Designing an antibody Fv against an Acaryochloris DUF4189 protein

The target is a DUF4189 domain-containing protein from Acaryochloris.

Target sequence: MFHSKISQVLIATMFSVPAVGLVGAQNALANANYGAMAYSVSTGSHGYSYDYTTPQEATNVAIRFCEKYAKTGDCKSLVVFKNGCGALARASDYSAGSGWGVDRATAESYALQSCQKYGPNCKVVSWVCTSR

Starting Fv (heavy chain H: and light chain L:, each numbered sequentially): VH: EVKLHQSGAELVNPGASVKISCKAPGYTNKSYFIEWVKQRPGHGLEWIGEIYLSSGDTNYNEKFKDKATFTADTSSNTAYMQLSSLTSDDSAVYYCAKFASDYWGQGTTVTVSS VL: DIELTQSPSSMYASLGERVTITCKASQDRQGYVNWFQQKPGKSPKTLIYHVSKLDDGVPSRFSGSGSGQDYSLIISSLEFEDMGIYYCLQDDHRTDTFGGGTKLELK

Backbone model:
Amino acid sequence: MFHSKISQVLIATMFSVPAVGLVGAQNALANANYGAMAYSVSTGSHGYSYDYTTPQEATNVAIRFCEKYAKTGDCKSLVVFKNGCGALARASDYSAGSGWGVDRATAESYALQSCQKYGPNCKVVSWVCTSR
Amino acid sequence: EVKLHQSGAELVNPGASVKISCKAPGYTNKSYFIEWVKQRPGHGLEWIGEIYLSSGDTNYNEKFKDKATFTADTSSNTAYMQLSSLTSDDSAVYYCAKFASDYWGQGTTVTVSS
Amino acid sequence: DIELTQSPSSMYASLGERVTITCKASQDRQGYVNWFQQKPGKSPKTLIYHVSKLDDGVPSRFSGSGSGQDYSLIISSLEFEDMGIYYCLQDDHRTDTFGGGTKLELK
């Protein structure tokens, strides 16, 4: 079987993206600071973004930052968050996990928990917080 | 070997504008950043900003937001930097680069005469 | 604004000597740090990206290390061709900052 090692490495995110509430949240969404974290399972490289007005823009910027150094085309967003912090943990086999929370410690804890489901010796390799 | 090629030296009057080109021959992939860097004689390197070639999206060093404007022509794989309202402080060598690929342009010297 | 402080600003070293150049960031950079070399009259050249990954064609005597706010470029055994100015750079996805440079001269 000639499957690449990439297909054998699990990329885990800690959580589903929460649904955005519509009513009464429009001003909060207009002012929300989005961030994202991206990861290349083939190289272990990563990138982030913060303080963008939309989750799509935050995602695209994080992927571009990741690809700036990975240069493989396999960077994917692992987490999108707002008004808080995101974190990325990487296992020694390049499995990964991500998380987000109101502060760095929470985001890192969730990232480690997510990563530990899929690989050994997980370490936090990146984190970023929005300006709020 | 793929290299970044910059337009030639410019001698200009104060208050004028110049436009420097940066061409990456032979590349079909447009999904990368071109970085712009300033170096005054006897000084270190200063990051001006960057442009993502395929989208034209830009990021500027705040110090240069009113000085530099980046554009790109994706069909010719060429990035441009326009410097406006030139003063003697703008006399420098300007480089374009892809940082993580050892692709640096040869530099473009801009001299602002009195 | 993230500032980078390189040390030393200049130094002399002998051929074969181990050389260490340091770069201290005003904030944790989480490994988004690159190193460049510039020889007199030449364009800069990328040496290292992402702290420790050597760019293509860079001799193995060059290495990088660091985490948090503290990063280093190491030349394990100085060669004549290694003289020049070395710069670190931090990349904060939208804003990059160069260090002030370290001039390396033969003793």

All structures and binding effects here are computed predictions, not measurements.

The first candidate carries L:Q30H/L:H93P, and its predicted binding trails that of the parent sequence, the best design so far. In CDR-L1, L:Q30 hydrogen-bonds to the target's S126 and W127 (target residues take no prefix), whereas histidine turns to Y48. In CDR-L3, proline keeps the packing of L:H93 on Y48, Y50 and F65 but loses S49. Nearby, L:Y32 also lets go of S126. Losing these polar anchors may be the cost, though the two mutations cannot be judged separately here.

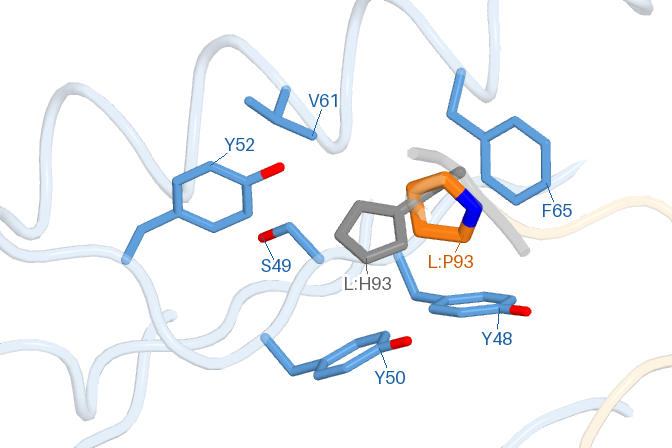
L:H93P beside Y48, Y50 and F65, with the old side chain gray, the new one orange and target residues blue. Dashes in these pictures mark polar contacts in a single prediction; the text follows the consensus of the predictions, so the two can differ.

The H:Y52T/L:D92E variant's affinity is estimated to be far lower than the parent's. In CDR-H2, the H:Y52 ring lies against R64 on a target helix, which the short threonine hardly reaches. In CDR-L3, L:D92 hydrogen-bonds to both Y48 and Y50. Glutamate keeps the charge but is a methylene longer, and bonds only to Y50.

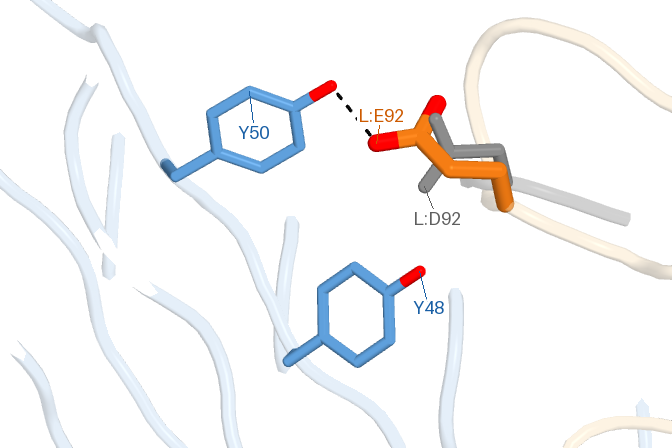
L:D92E with the target's Y48 and Y50.

With L:R94V in place, the binder is predicted to underperform the parent by a wide margin. This CDR-L3 arginine packs on the target's Y52 and hydrogen-bonds to it, while valine only grazes the ring. Because the mutation stands alone, the loss belongs to this position, probably reflecting the need for a long side chain with a polar tip.

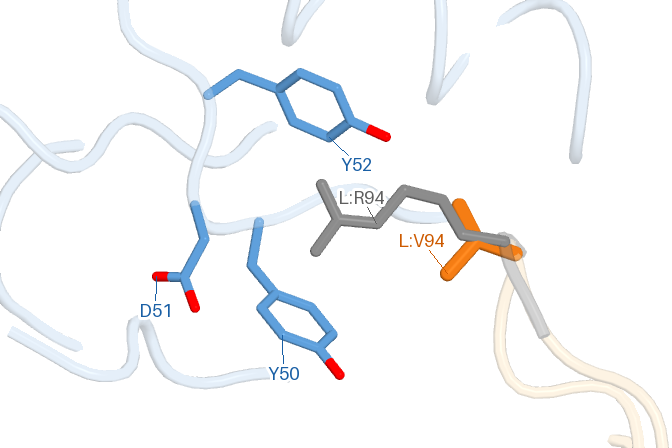
L:R94V near the target's Y50, D51 and Y52.

After L:Y32W/L:D92G, the binder is expected to bind far more loosely. In CDR-L1, L:Y32 packs against H46, G47, Y48 and F65 and hydrogen-bonds to H46 and S126. The variant has no reliable modeled pose, so its contacts cannot be read. Tryptophan may be too bulky for this niche, and glycine has no side chain to replace the aspartate's bonds to Y48 and Y50.

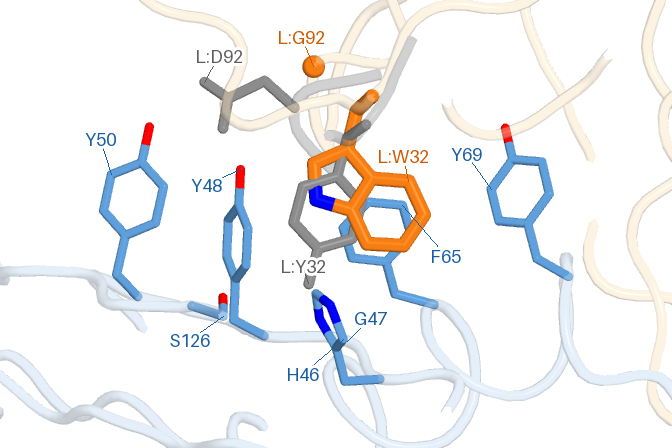
L:Y32W/L:D92G with target residues including H46, Y48, Y50 and F65.

Modeling says L:Y32H/L:D92E greatly weakens the interface. The smaller histidine still packs on H46, Y48 and F65 and bonds to H46, but loses G47, S126 and the bond to the H46 backbone. Glutamate again bonds to Y50 and misses Y48. New hydrogen bonds elsewhere, from L:K53 to T43 and from L:H93 to the target's Y52, evidently do not compensate.

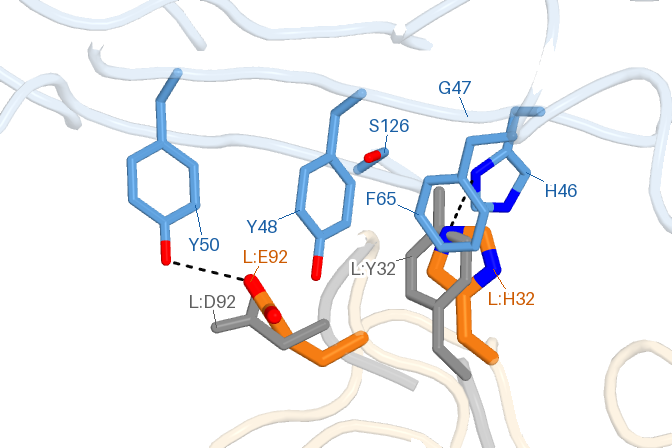
L:Y32H/L:D92E among H46, Y48, Y50, F65 and S126.

Predicted binding by the H:S101K/L:D92Y candidate falls far behind the parent's. H:S101, in CDR-H3, just brushes K71, so lysine there could bring like charges together. Tyrosine at L:92 puts a large ring where a small carboxylate bonds to Y48 and Y50. Repulsion and crowding are both plausible, but the variant yields no dependable pose to distinguish them.

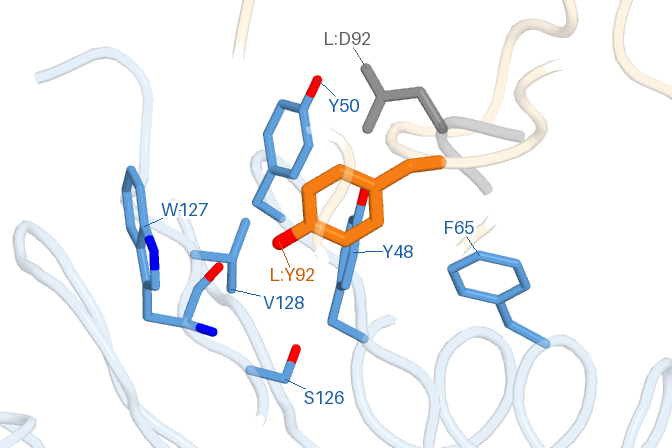
L:D92Y laid onto the parent's pose, near Y48, Y50 and W127.

For H:Y52Q/L:H93M, estimated affinity is lower than the parent's. Glutamine still packs on R64 and adds a hydrogen bond to it. Methionine keeps the histidine's packing partners and also reaches the target's Y52, while H:N29 and H:S31 pick up K71 and E67. These added contacts do not explain the decline, although flexible side chains generally cost more to immobilize than rings.

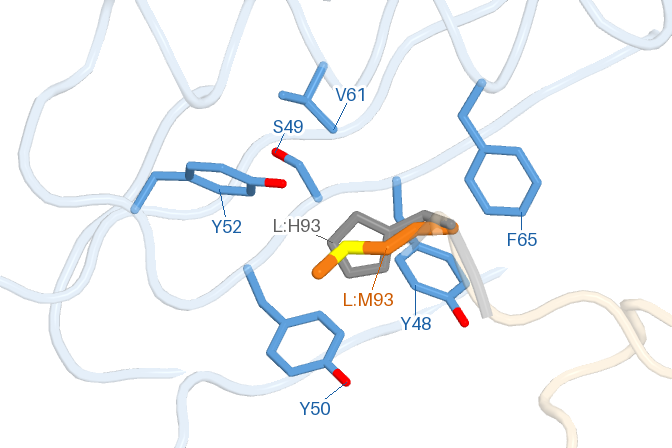
L:H93M with the target's Y48, S49, Y50, Y52 and F65.

With H:Y52S/L:R94L, the modeled binder underperforms the parent. Serine gives up the packing on R64, and leucine loses the arginine's hold on the target's Y52, leaving neither with a lasting contact. This fits a need for reach at both positions, though the contacts do not show why the drop is milder than with L:R94V alone.

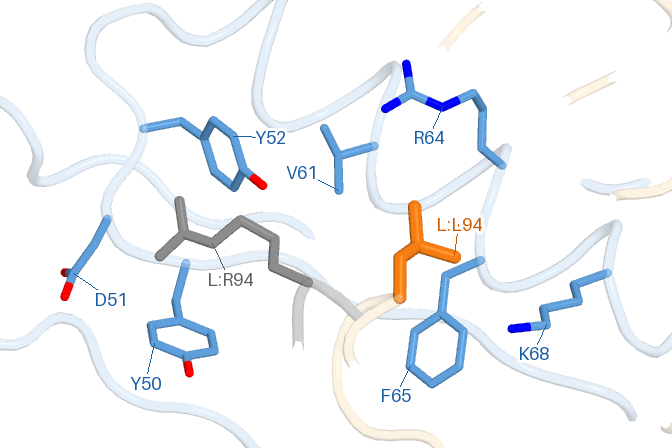
L:R94L with target residues including Y50, D51 and Y52.

After L:Y32W/L:D91Y, predicted binding is much looser. L:D91, in CDR-L3, forms a salt bridge with K68, hydrogen-bonds to Y69 and packs on F65 and Y69. Tyrosine removes that charge and adds bulk, while tryptophan enlarges another residue touching F65. As in the earlier candidate with L:Y32W, no trustworthy pose emerges, so overcrowding is only an inference.

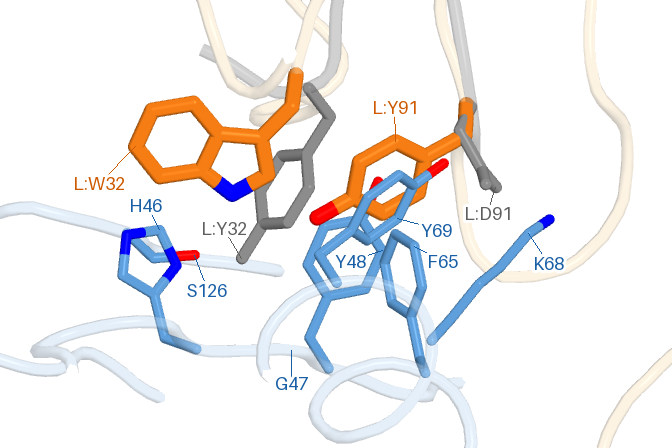
L:Y32W/L:D91Y laid onto the parent's pose, near H46, F65, K68 and Y69.

Modeling says H:A100P/L:D91E strengthens the interface. In CDR-H3, H:A100 packs on Y69 and bonds to K71 through its backbone. Proline loses that bond but packs on both K68 and Y69, and may stiffen the loop, while H:S101 now bonds to K71. Glutamate at L:91 preserves the K68 salt bridge and the Y69 hydrogen bond, so this site seems to accept a longer acid. Either mutation could supply the gain, and both enter the parent sequence.

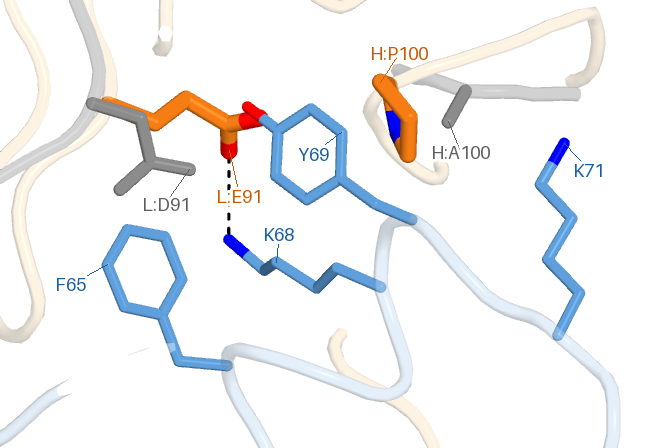
L:D91E and H:A100P with F65, K68, Y69 and K71.

Binding by the H:S31G/L:H50N variant is predicted to surpass that of this new parent. Neither serine nor glycine at H:31, in CDR-H1, keeps a contact with the target, and asparagine at L:50, in CDR-L2, packs on Y69 as histidine does. The visible changes lie in CDR-L1. L:D28 gains a salt bridge with R104, L:R29 trades its hydrogen bond to Y48 for packing on Y48 and Y50, and L:Q30 loses its bonds to S126 and W127. The benefit may therefore be indirect, and both mutations are carried forward.

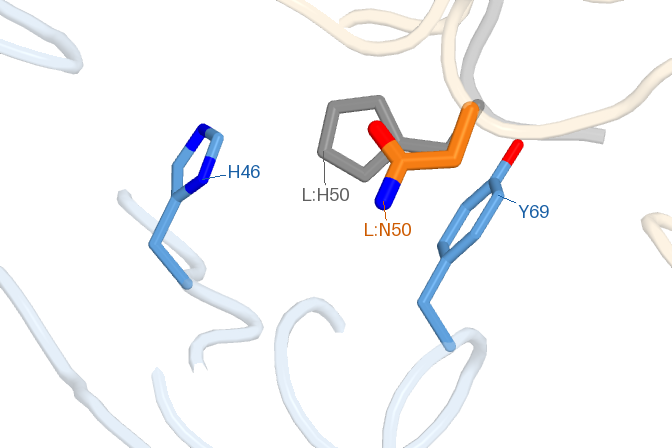
L:H50N beside the target's H46 and Y69.

The H:Y52F/L:D96E candidate's estimated affinity is far below the parent's. Phenylalanine lacks the tyrosine hydroxyl but still packs on R64. In CDR-L3, L:D96 by now scarcely touches K68, and glutamate restores a salt bridge there. Elsewhere, H:P100 loses contact with K71, and L:Q30 with H46 and V125. The mutated residues' own contacts do not account for the drop, though a longer acid might disturb the carboxylates already gathered around K68.

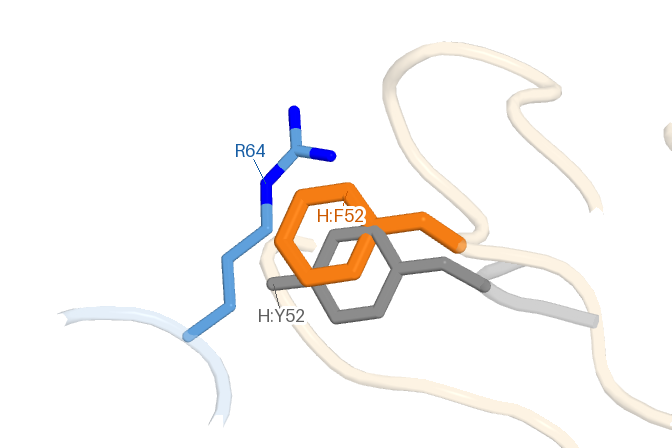
H:Y52F next to the target's R64.

With L:H93P alone, the binder is predicted to outbind the parent. Proline gives up the histidine's contacts with S49 and the target's Y52 but keeps Y48, Y50 and F65. Its neighbors gain: L:E91 packs on F65, L:D92 packs on Y50, and L:R94 bonds to the Y50 backbone. Proline plausibly holds CDR-L3 in a shape that suits this aromatic surface, and it joins the parent sequence. The first candidate also carried it, so that loss may stem from L:Q30H or from the different background.

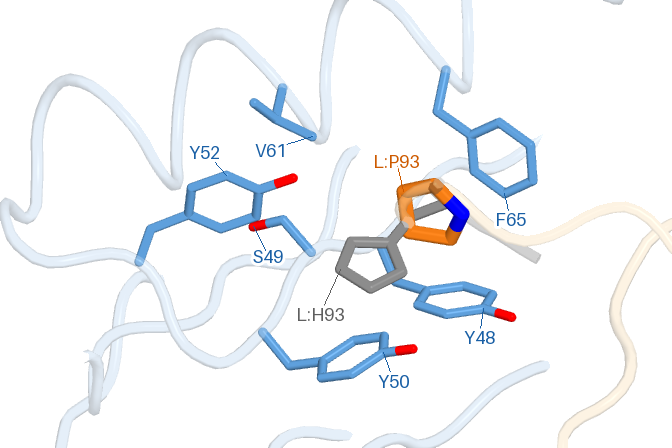
L:H93P with target residues including Y48, Y50 and F65.

After H:Y52L/H:S101M, the binder is expected to bind far more loosely. Leucine loses the tyrosine's packing on R64, and methionine finds no stable partner where serine brushes K71. H:F99 gains packing on K68 and Y69, and L:D96 bridges to K68, but H:P100 and L:N34 both lose Y69. This suggests an unfavorable resettling around the helix, which neither mutation can be blamed for alone.

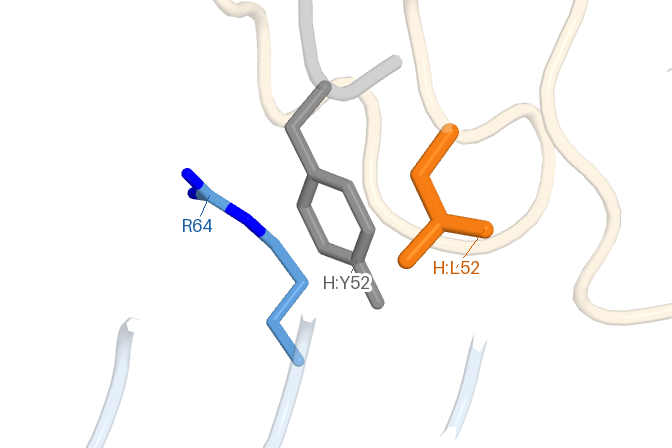
H:Y52L next to the target's R64.

The best design overall carries H:S31G/H:A100P/L:H50N/L:D91E/L:H93P. It has a confidently modeled interface and is predicted to bind far better than the starting Fv.

Final sequence: VH: EVKLHQSGAELVNPGASVKISCKAPGYTNKGYFIEWVKQRPGHGLEWIGEIYLSSGDTNYNEKFKDKATFTADTSSNTAYMQLSSLTSDDSAVYYCAKFPSDYWGQGTTVTVSS VL: DIELTQSPSSMYASLGERVTITCKASQDRQGYVNWFQQKPGKSPKTLIYNVSKLDDGVPSRFSGSGSGQDYSLIISSLEFEDMGIYYCLQEDPRTDTFGGGTKLELK

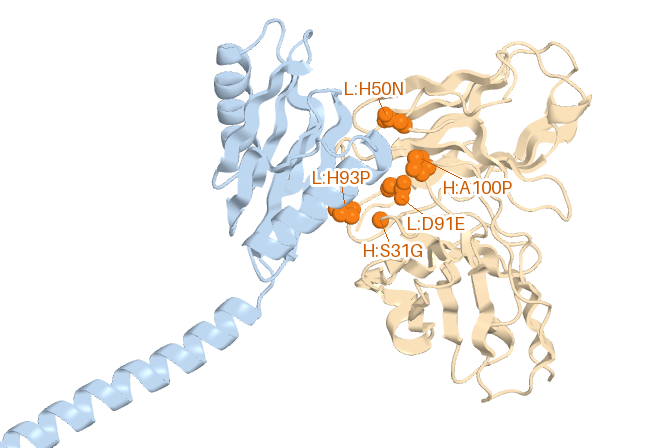
The final complex, with the target pale blue, the binder pale orange and side chains that differ from the start as orange spheres.

On the target's helix, the predictions favor acids facing the basic residues: H:E35, H:E50 and L:E91 around K68, and H:D57 at R64. Packing supports these charges, with H:F33 on K68, H:Y52 on R64, and H:P100 on K68 and Y69. Y69 also hydrogen-bonds with L:N34 and L:E91.

On the target's strands, they favor tyrosine at L:32 against H46, a short acid at L:92 bonding to Y48 and Y50, a compact proline at L:93, and a long, polar arginine at L:94 reaching the target's Y52. In CDR-L1, L:D28 pairs with R104 and L:R29 packs on Y48 and W127. The clearest evidence is for L:P93 and L:R94, where single mutations isolate the effect.

The predictions argue against short hydrophobic residues at L:94 and, less directly, against extra bulk at L:32, L:91 or L:92. Every candidate replacing H:Y52, L:Y32, L:D92 or H:S101 fares worse, though always alongside another mutation. Keeping those residues is the safer course, and an added hydrogen bond or salt bridge is not enough by itself to expect tighter binding.